Nanobody replacements against ribosome-binding factor A

The target was ribosome-binding factor A from a candidate division Zixibacteria bacterium: MREFSRKDRLSDQIKRETADILQNVLKDPRIGFVTITDVELTNDLRYAKIFYSVLGDESEKAQTGKALSNSLGVIQSELARRLNIRKAPLISFHLDTSAEYGAKMEKLFKKIEEERNERDDEGNSSRE

The starting nanobody, numbered sequentially along its chain, was: EVQLVESGGGLVQAGGSLRLSCVASGITSDFDNAAWYRQPPGNERDWVATIYGEQTFYADSVKGRFTVSRDNAKNTLYLQMNSLEPEDTATYYCWDGEDKIWGQGTLVTVSS

All structures and binding outcomes here are computed predictions, with no affinity measurements behind them.

The first mutant, G97Y, was predicted to destabilize the complex relative to the starting design, which served as the initial reference. Gly97, in the binder's CDR3, had only grazed the target's Arg86, and with tyrosine there the nanobody could no longer be placed reliably. Glycine takes little room and permits unusual backbone angles, so a large ring may have crowded the loop or changed its shape.

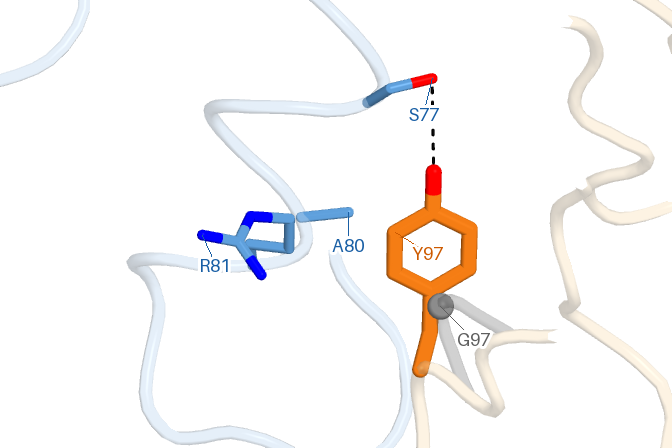
G97Y near the target's Ser77, Ala80 and Arg81, with the old side chain gray, the new one orange and target residues blue. Only one of the repeated predictions is pictured each time, with dashes for its possible hydrogen bonds; the text counts only contacts that most of the models share.

G97R also gave a predicted loss. The slight contact with the target's Arg86 gave way to an uncertain pose. Arginine is more flexible than tyrosine but still large, and its positive charge may have been unwelcome near the target's own arginines.

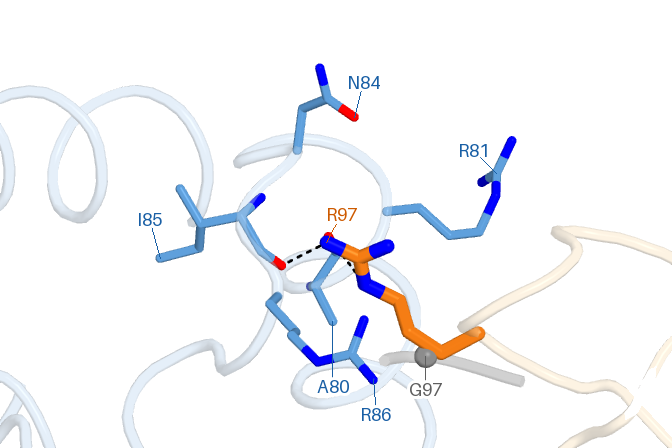
G97R with the target's Ala80, Arg81, Asn84, Ile85 and Arg86.

With G97Q, the prediction was again a less stable complex, and no dependable pose emerged. Glutamine is neutral, so charge alone could not account for all the results at this position. Aromatic, basic and polar side chains had all fared worse, suggesting that glycine's small size or backbone freedom mattered. Gly97 was retained.

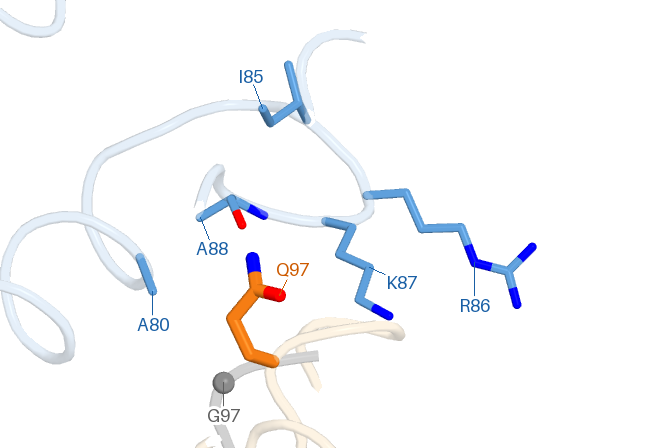
G97Q with the target's Ala80, Ile85, Arg86, Lys87 and Ala88.

The double mutant T28D/E98D was predicted to destabilize the complex. In the reference, Thr28 of CDR1 had no consistent contact with the target, whereas Glu98 of CDR3 formed a salt bridge with the target's Arg86. The mutant's pose was unresolved. Aspartate keeps glutamate's charge but is one methylene shorter, so it may have fallen short of its partner, although this mutant could not separate the effects of the two replacements.

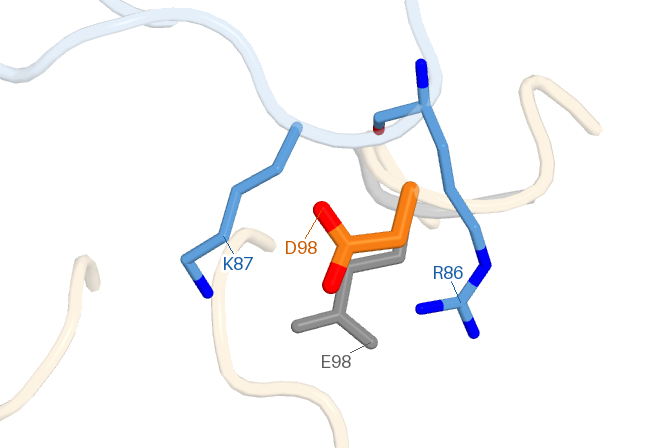
E98D, from T28D/E98D, with the target's Arg86 and Lys87.

N33I brought a predicted gain. Asn33 in CDR1 had made only marginal contact with Ala80 on the target's helix, and the same was true of Ile33, so the contacts did not explain the result. One possibility is that a hydrocarbon side chain was easier to bury beside alanine than an amide that needs hydrogen-bond partners. This mutant became the reference.

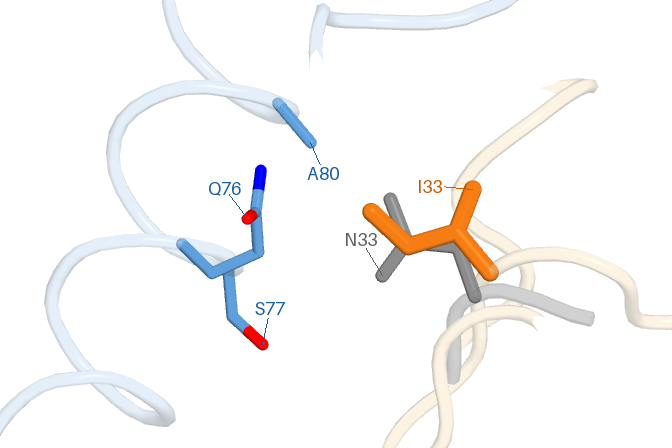
N33I with the target's Gln76, Ser77 and Ala80.

For Q55E, the outcome was a predicted loss. Gln55 in CDR2 had brushed Leu90, on a strand of the target, while Glu55 kept no regular contact. The two side chains are nearly the same size, which pointed to the charge: a short, strongly hydrated carboxylate may have been better off in water than against leucine.

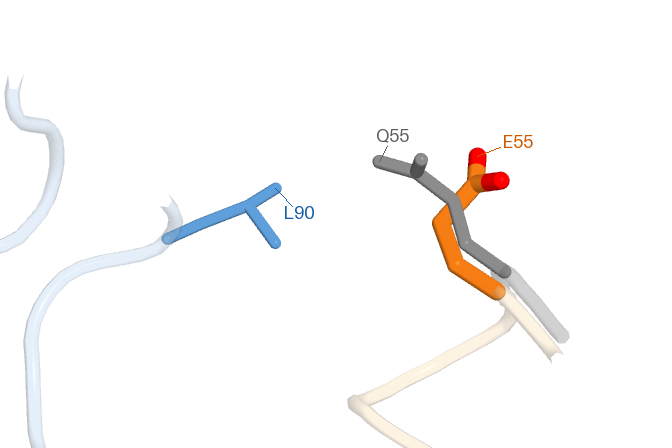
Q55E with the target's Leu90.

K100R was predicted to destabilize the complex severely. Lys100 in CDR3 had hydrogen-bonded to the backbone of the target's Ala80 and Ile85, where the helix gives way to a loop, and the arginine mutant had no trustworthy pose. Lysine ends in a compact ammonium group that can sit among backbone carbonyl oxygens. Arginine's broad, flat guanidinium carries the same charge but probably could not reproduce that geometry.

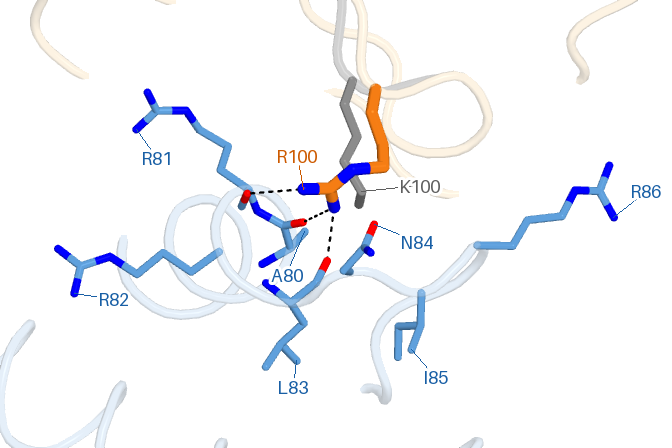
K100R with the target's Ala80 through Arg86.

A predicted loss also followed K100N, though a less drastic one, and its binding arrangement was uncertain. Asparagine can donate hydrogen bonds, but it is neutral and much shorter than lysine, so it may not have reached the backbone of the target's Ala80 and Ile85. The reference kept Lys100.

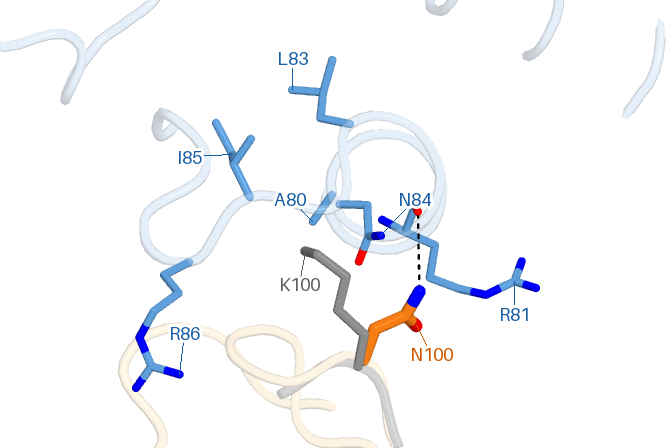
K100N with the target's Ala80, Arg81 and Leu83 through Arg86.

I33D/F57M was predicted to make the complex less stable. In the reference, the binder's Ile33 lay at the edge of contact with the target's Ala80, and Phe57 in CDR2 rested against the target's Leu72 and Gly73. The mutant could not be positioned with confidence. It put a charge near a nonpolar patch and exchanged a flat ring for a flexible chain, and either change or both could have been responsible.

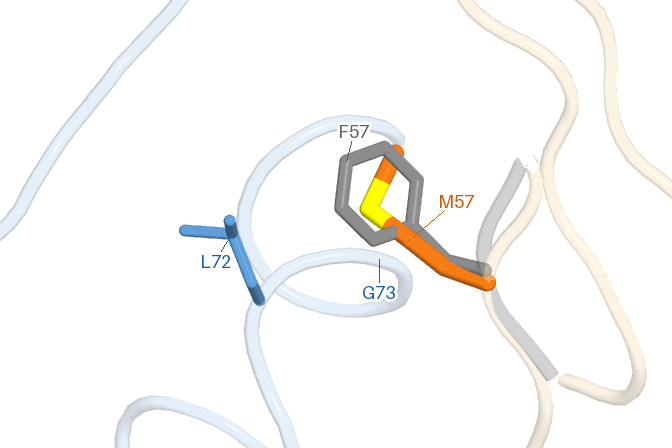
F57M, from I33D/F57M, with the target's Leu72 and Gly73.

F57W produced a large predicted gain. Trp57 lay against the same target residues as Phe57, Leu72 and Gly73, so no new partner accounted for the difference. Glycine leaves an open, flat spot on a helix where an aromatic ring can approach the backbone, and the larger indole plausibly covered that spot and the adjacent leucine more fully. The reference now carried N33I/F57W.

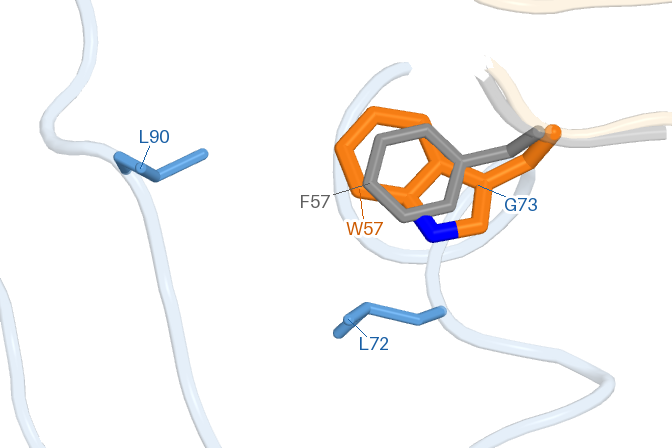
F57W with the target's Leu72, Gly73 and Leu90.

T28D on its own left predicted stability essentially unchanged and was not carried forward. Neither threonine nor aspartate at this CDR1 position engaged the target consistently. That made E98D the likelier cause of the predicted loss in T28D/E98D, although the reference had changed in between and E98D was not tested alone.

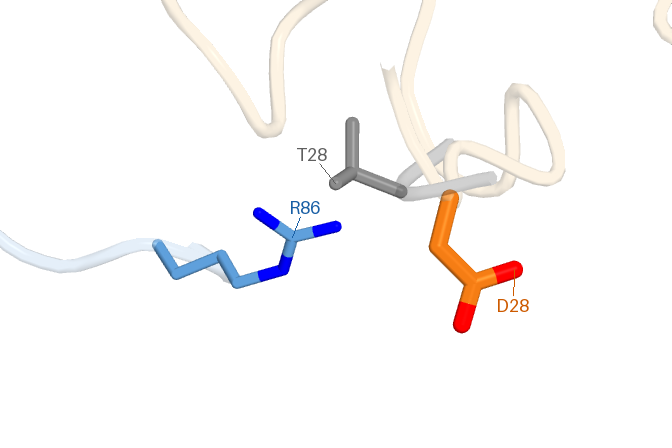
T28D with the target's Arg86.

S29N likewise made little predicted difference. Ser29 in CDR1 had only a glancing contact with the target's Arg86, and Asn29 had no lasting one. That contact apparently contributed little, and the reference stayed as it was.

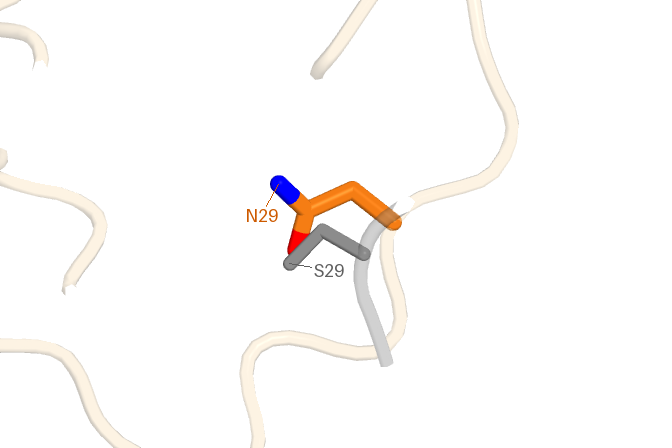
S29N, with no target residue near enough to be drawn.

D30Y was predicted to destabilize the complex. Neither Asp30 nor Tyr30 in CDR1 held a persistent contact with the target, so direct interactions offered no explanation. The aspartate may have helped shape its loop, or supplied a longer-range attraction to the basic stretch around the target's Lys87.

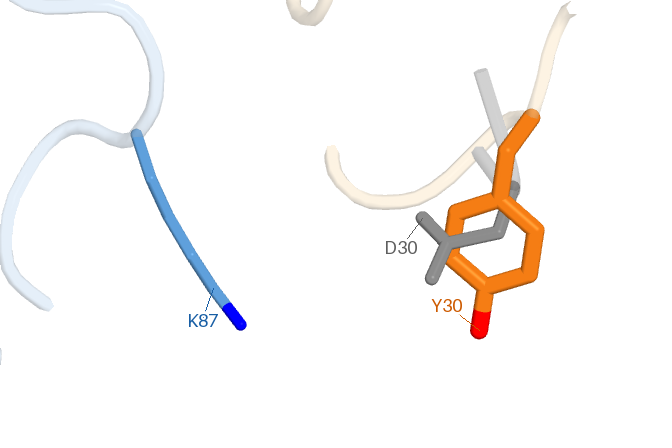
D30Y with the target's Lys87.

The pair Q55R/W95I was predicted to stabilize the complex. Where the binder's Gln55 had only skimmed the target's Leu90, Arg55 packed against it, perhaps because arginine can offer a long hydrocarbon stem while leaving its charge in water, as the shorter glutamate could not. In CDR3, Trp95 had covered the target's Ala80 and Arg81, while the smaller Ile95 kept only Arg81.

Contacts shifted elsewhere too. The binder's Ile33 now packed against the target's Lys87 and Ala88, and the target's Ser77 gained a hydrogen bond from the binder's Tyr37 while losing the one from Thr50. Removing the bulky tryptophan may have let the surfaces settle differently, but neither replacement was tested alone, so the predicted gain belonged to the pair. Both entered the reference.

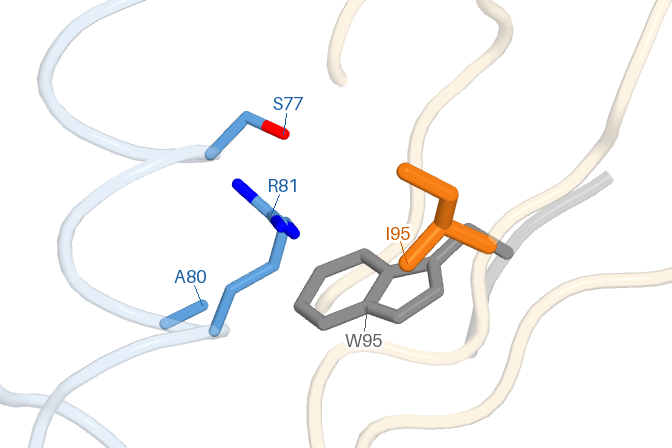
W95I, from Q55R/W95I, with the target's Ser77, Ala80 and Arg81.

K100R, made in this new reference, again caused a large predicted loss. This time a pose was available to inspect. Lysine's hydrogen bonds to the backbone of the target's Ala80 and Ile85 were gone, and Arg100 instead bonded to the backbone of Arg81 and Leu83 and leaned on Arg81. The binder's neighboring Asp99 also lost its salt bridge with the target's Arg86. Arginine had found partners, but apparently at the cost of a better arrangement of CDR3.

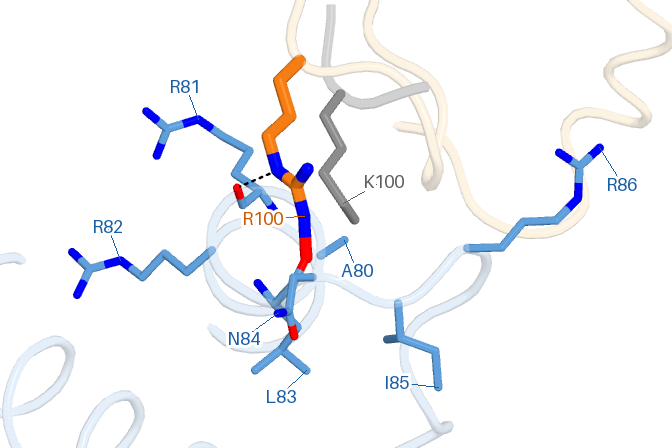
K100R in the design carrying N33I/Q55R/F57W/W95I, with the target's Ala80 through Arg86.

Y52W was predicted to be strongly destabilizing. Tyr52 in CDR2 had nestled against the target's Gln76, Pro89 and Leu90 and hydrogen-bonded to the backbone of Ala88 and Leu90. With tryptophan, no reliable pose remained. The indole is wider and lacks tyrosine's hydroxyl, so it probably could not satisfy the packing and the hydrogen bonds together.

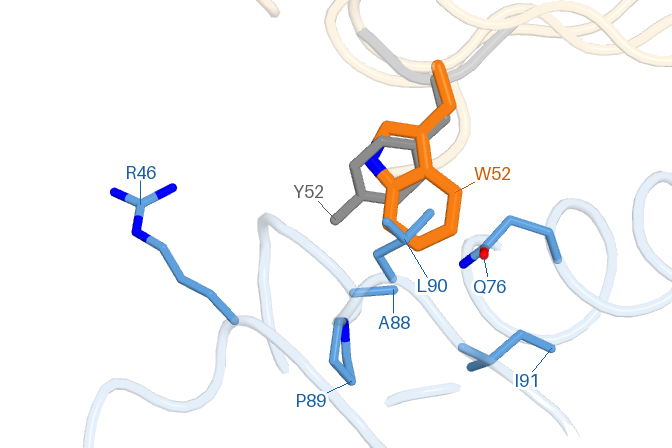
Y52W, overlaid on the reference pose, with the target's Arg46, Gln76, Ala88, Pro89, Leu90 and Ile91.

A large predicted loss also came from Y52L, whose placement on the target was similarly doubtful. Leucine is hydrophobic but has neither a flat ring to lay against the target's Pro89 nor a polar tip for the nearby backbone. With both a larger and a smaller side chain faring poorly, the site appeared to depend on tyrosine's particular shape and hydroxyl.

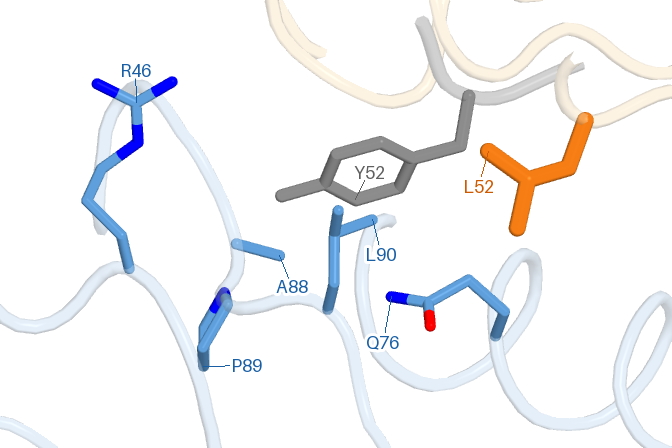
Y52L with the target's Arg46, Gln76, Ala88, Pro89 and Leu90.

The best design overall carried N33I/Q55R/F57W/W95I, had a confidently modelled interface and showed a large predicted gain over the start. Its sequence was: EVQLVESGGGLVQAGGSLRLSCVASGITSDFDIAAWYRQPPGNERDWVATIYGERTWYADSVKGRFTVSRDNAKNTLYLQMNSLEPEDTATYYCIDGEDKIWGQGTLVTVSS

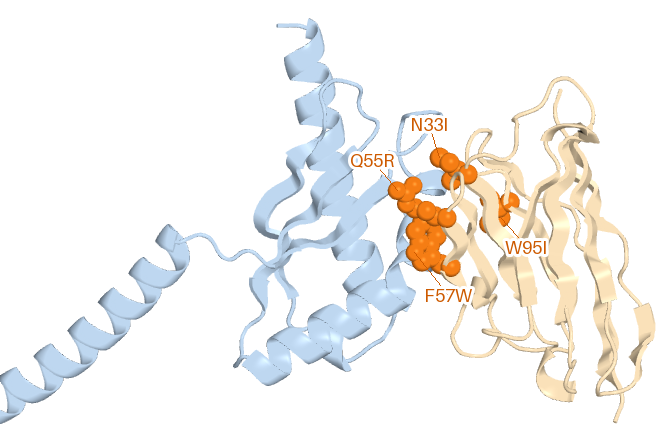
The final complex, with the target pale blue, the binder pale orange and the side chains that differ from the start as orange spheres.

Taken together, the predictions favored a binder that covered the target's helix from Leu72 to Arg81 and hydrogen-bonded to the backbone just beyond it. The binder positions most sensitive to replacement were Tyr52, with its ring and its bonds to Ala88 and Leu90, and Lys100, with its reach to Ala80 and Ile85. A broad aromatic side chain at binder position 57, tryptophan being the best tried, suited the target's Leu72 and Gly73. Isoleucine was favored at 33, and arginine at 55 with isoleucine at 95 was favored as a pair, packing against the target's Leu90 and Arg81 respectively.

Acidic binder residues complemented the target's basic ones in the final model: Asp32 and Glu98 paired with Lys87, Asp99 with Arg86, and Glu44 with Lys27. The binder's Tyr37, Trp47, Thr50 and Trp102 also met the helix, though their importance was not tested by replacement. The predictions argued against adding a side chain at Gly97, putting glutamate at 55 or tyrosine at 30 and, less certainly, shortening Glu98, while the changes tried at 28 and 29 mattered little. Above all, they disfavored replacing Tyr52 or Lys100, even with a chemically similar residue.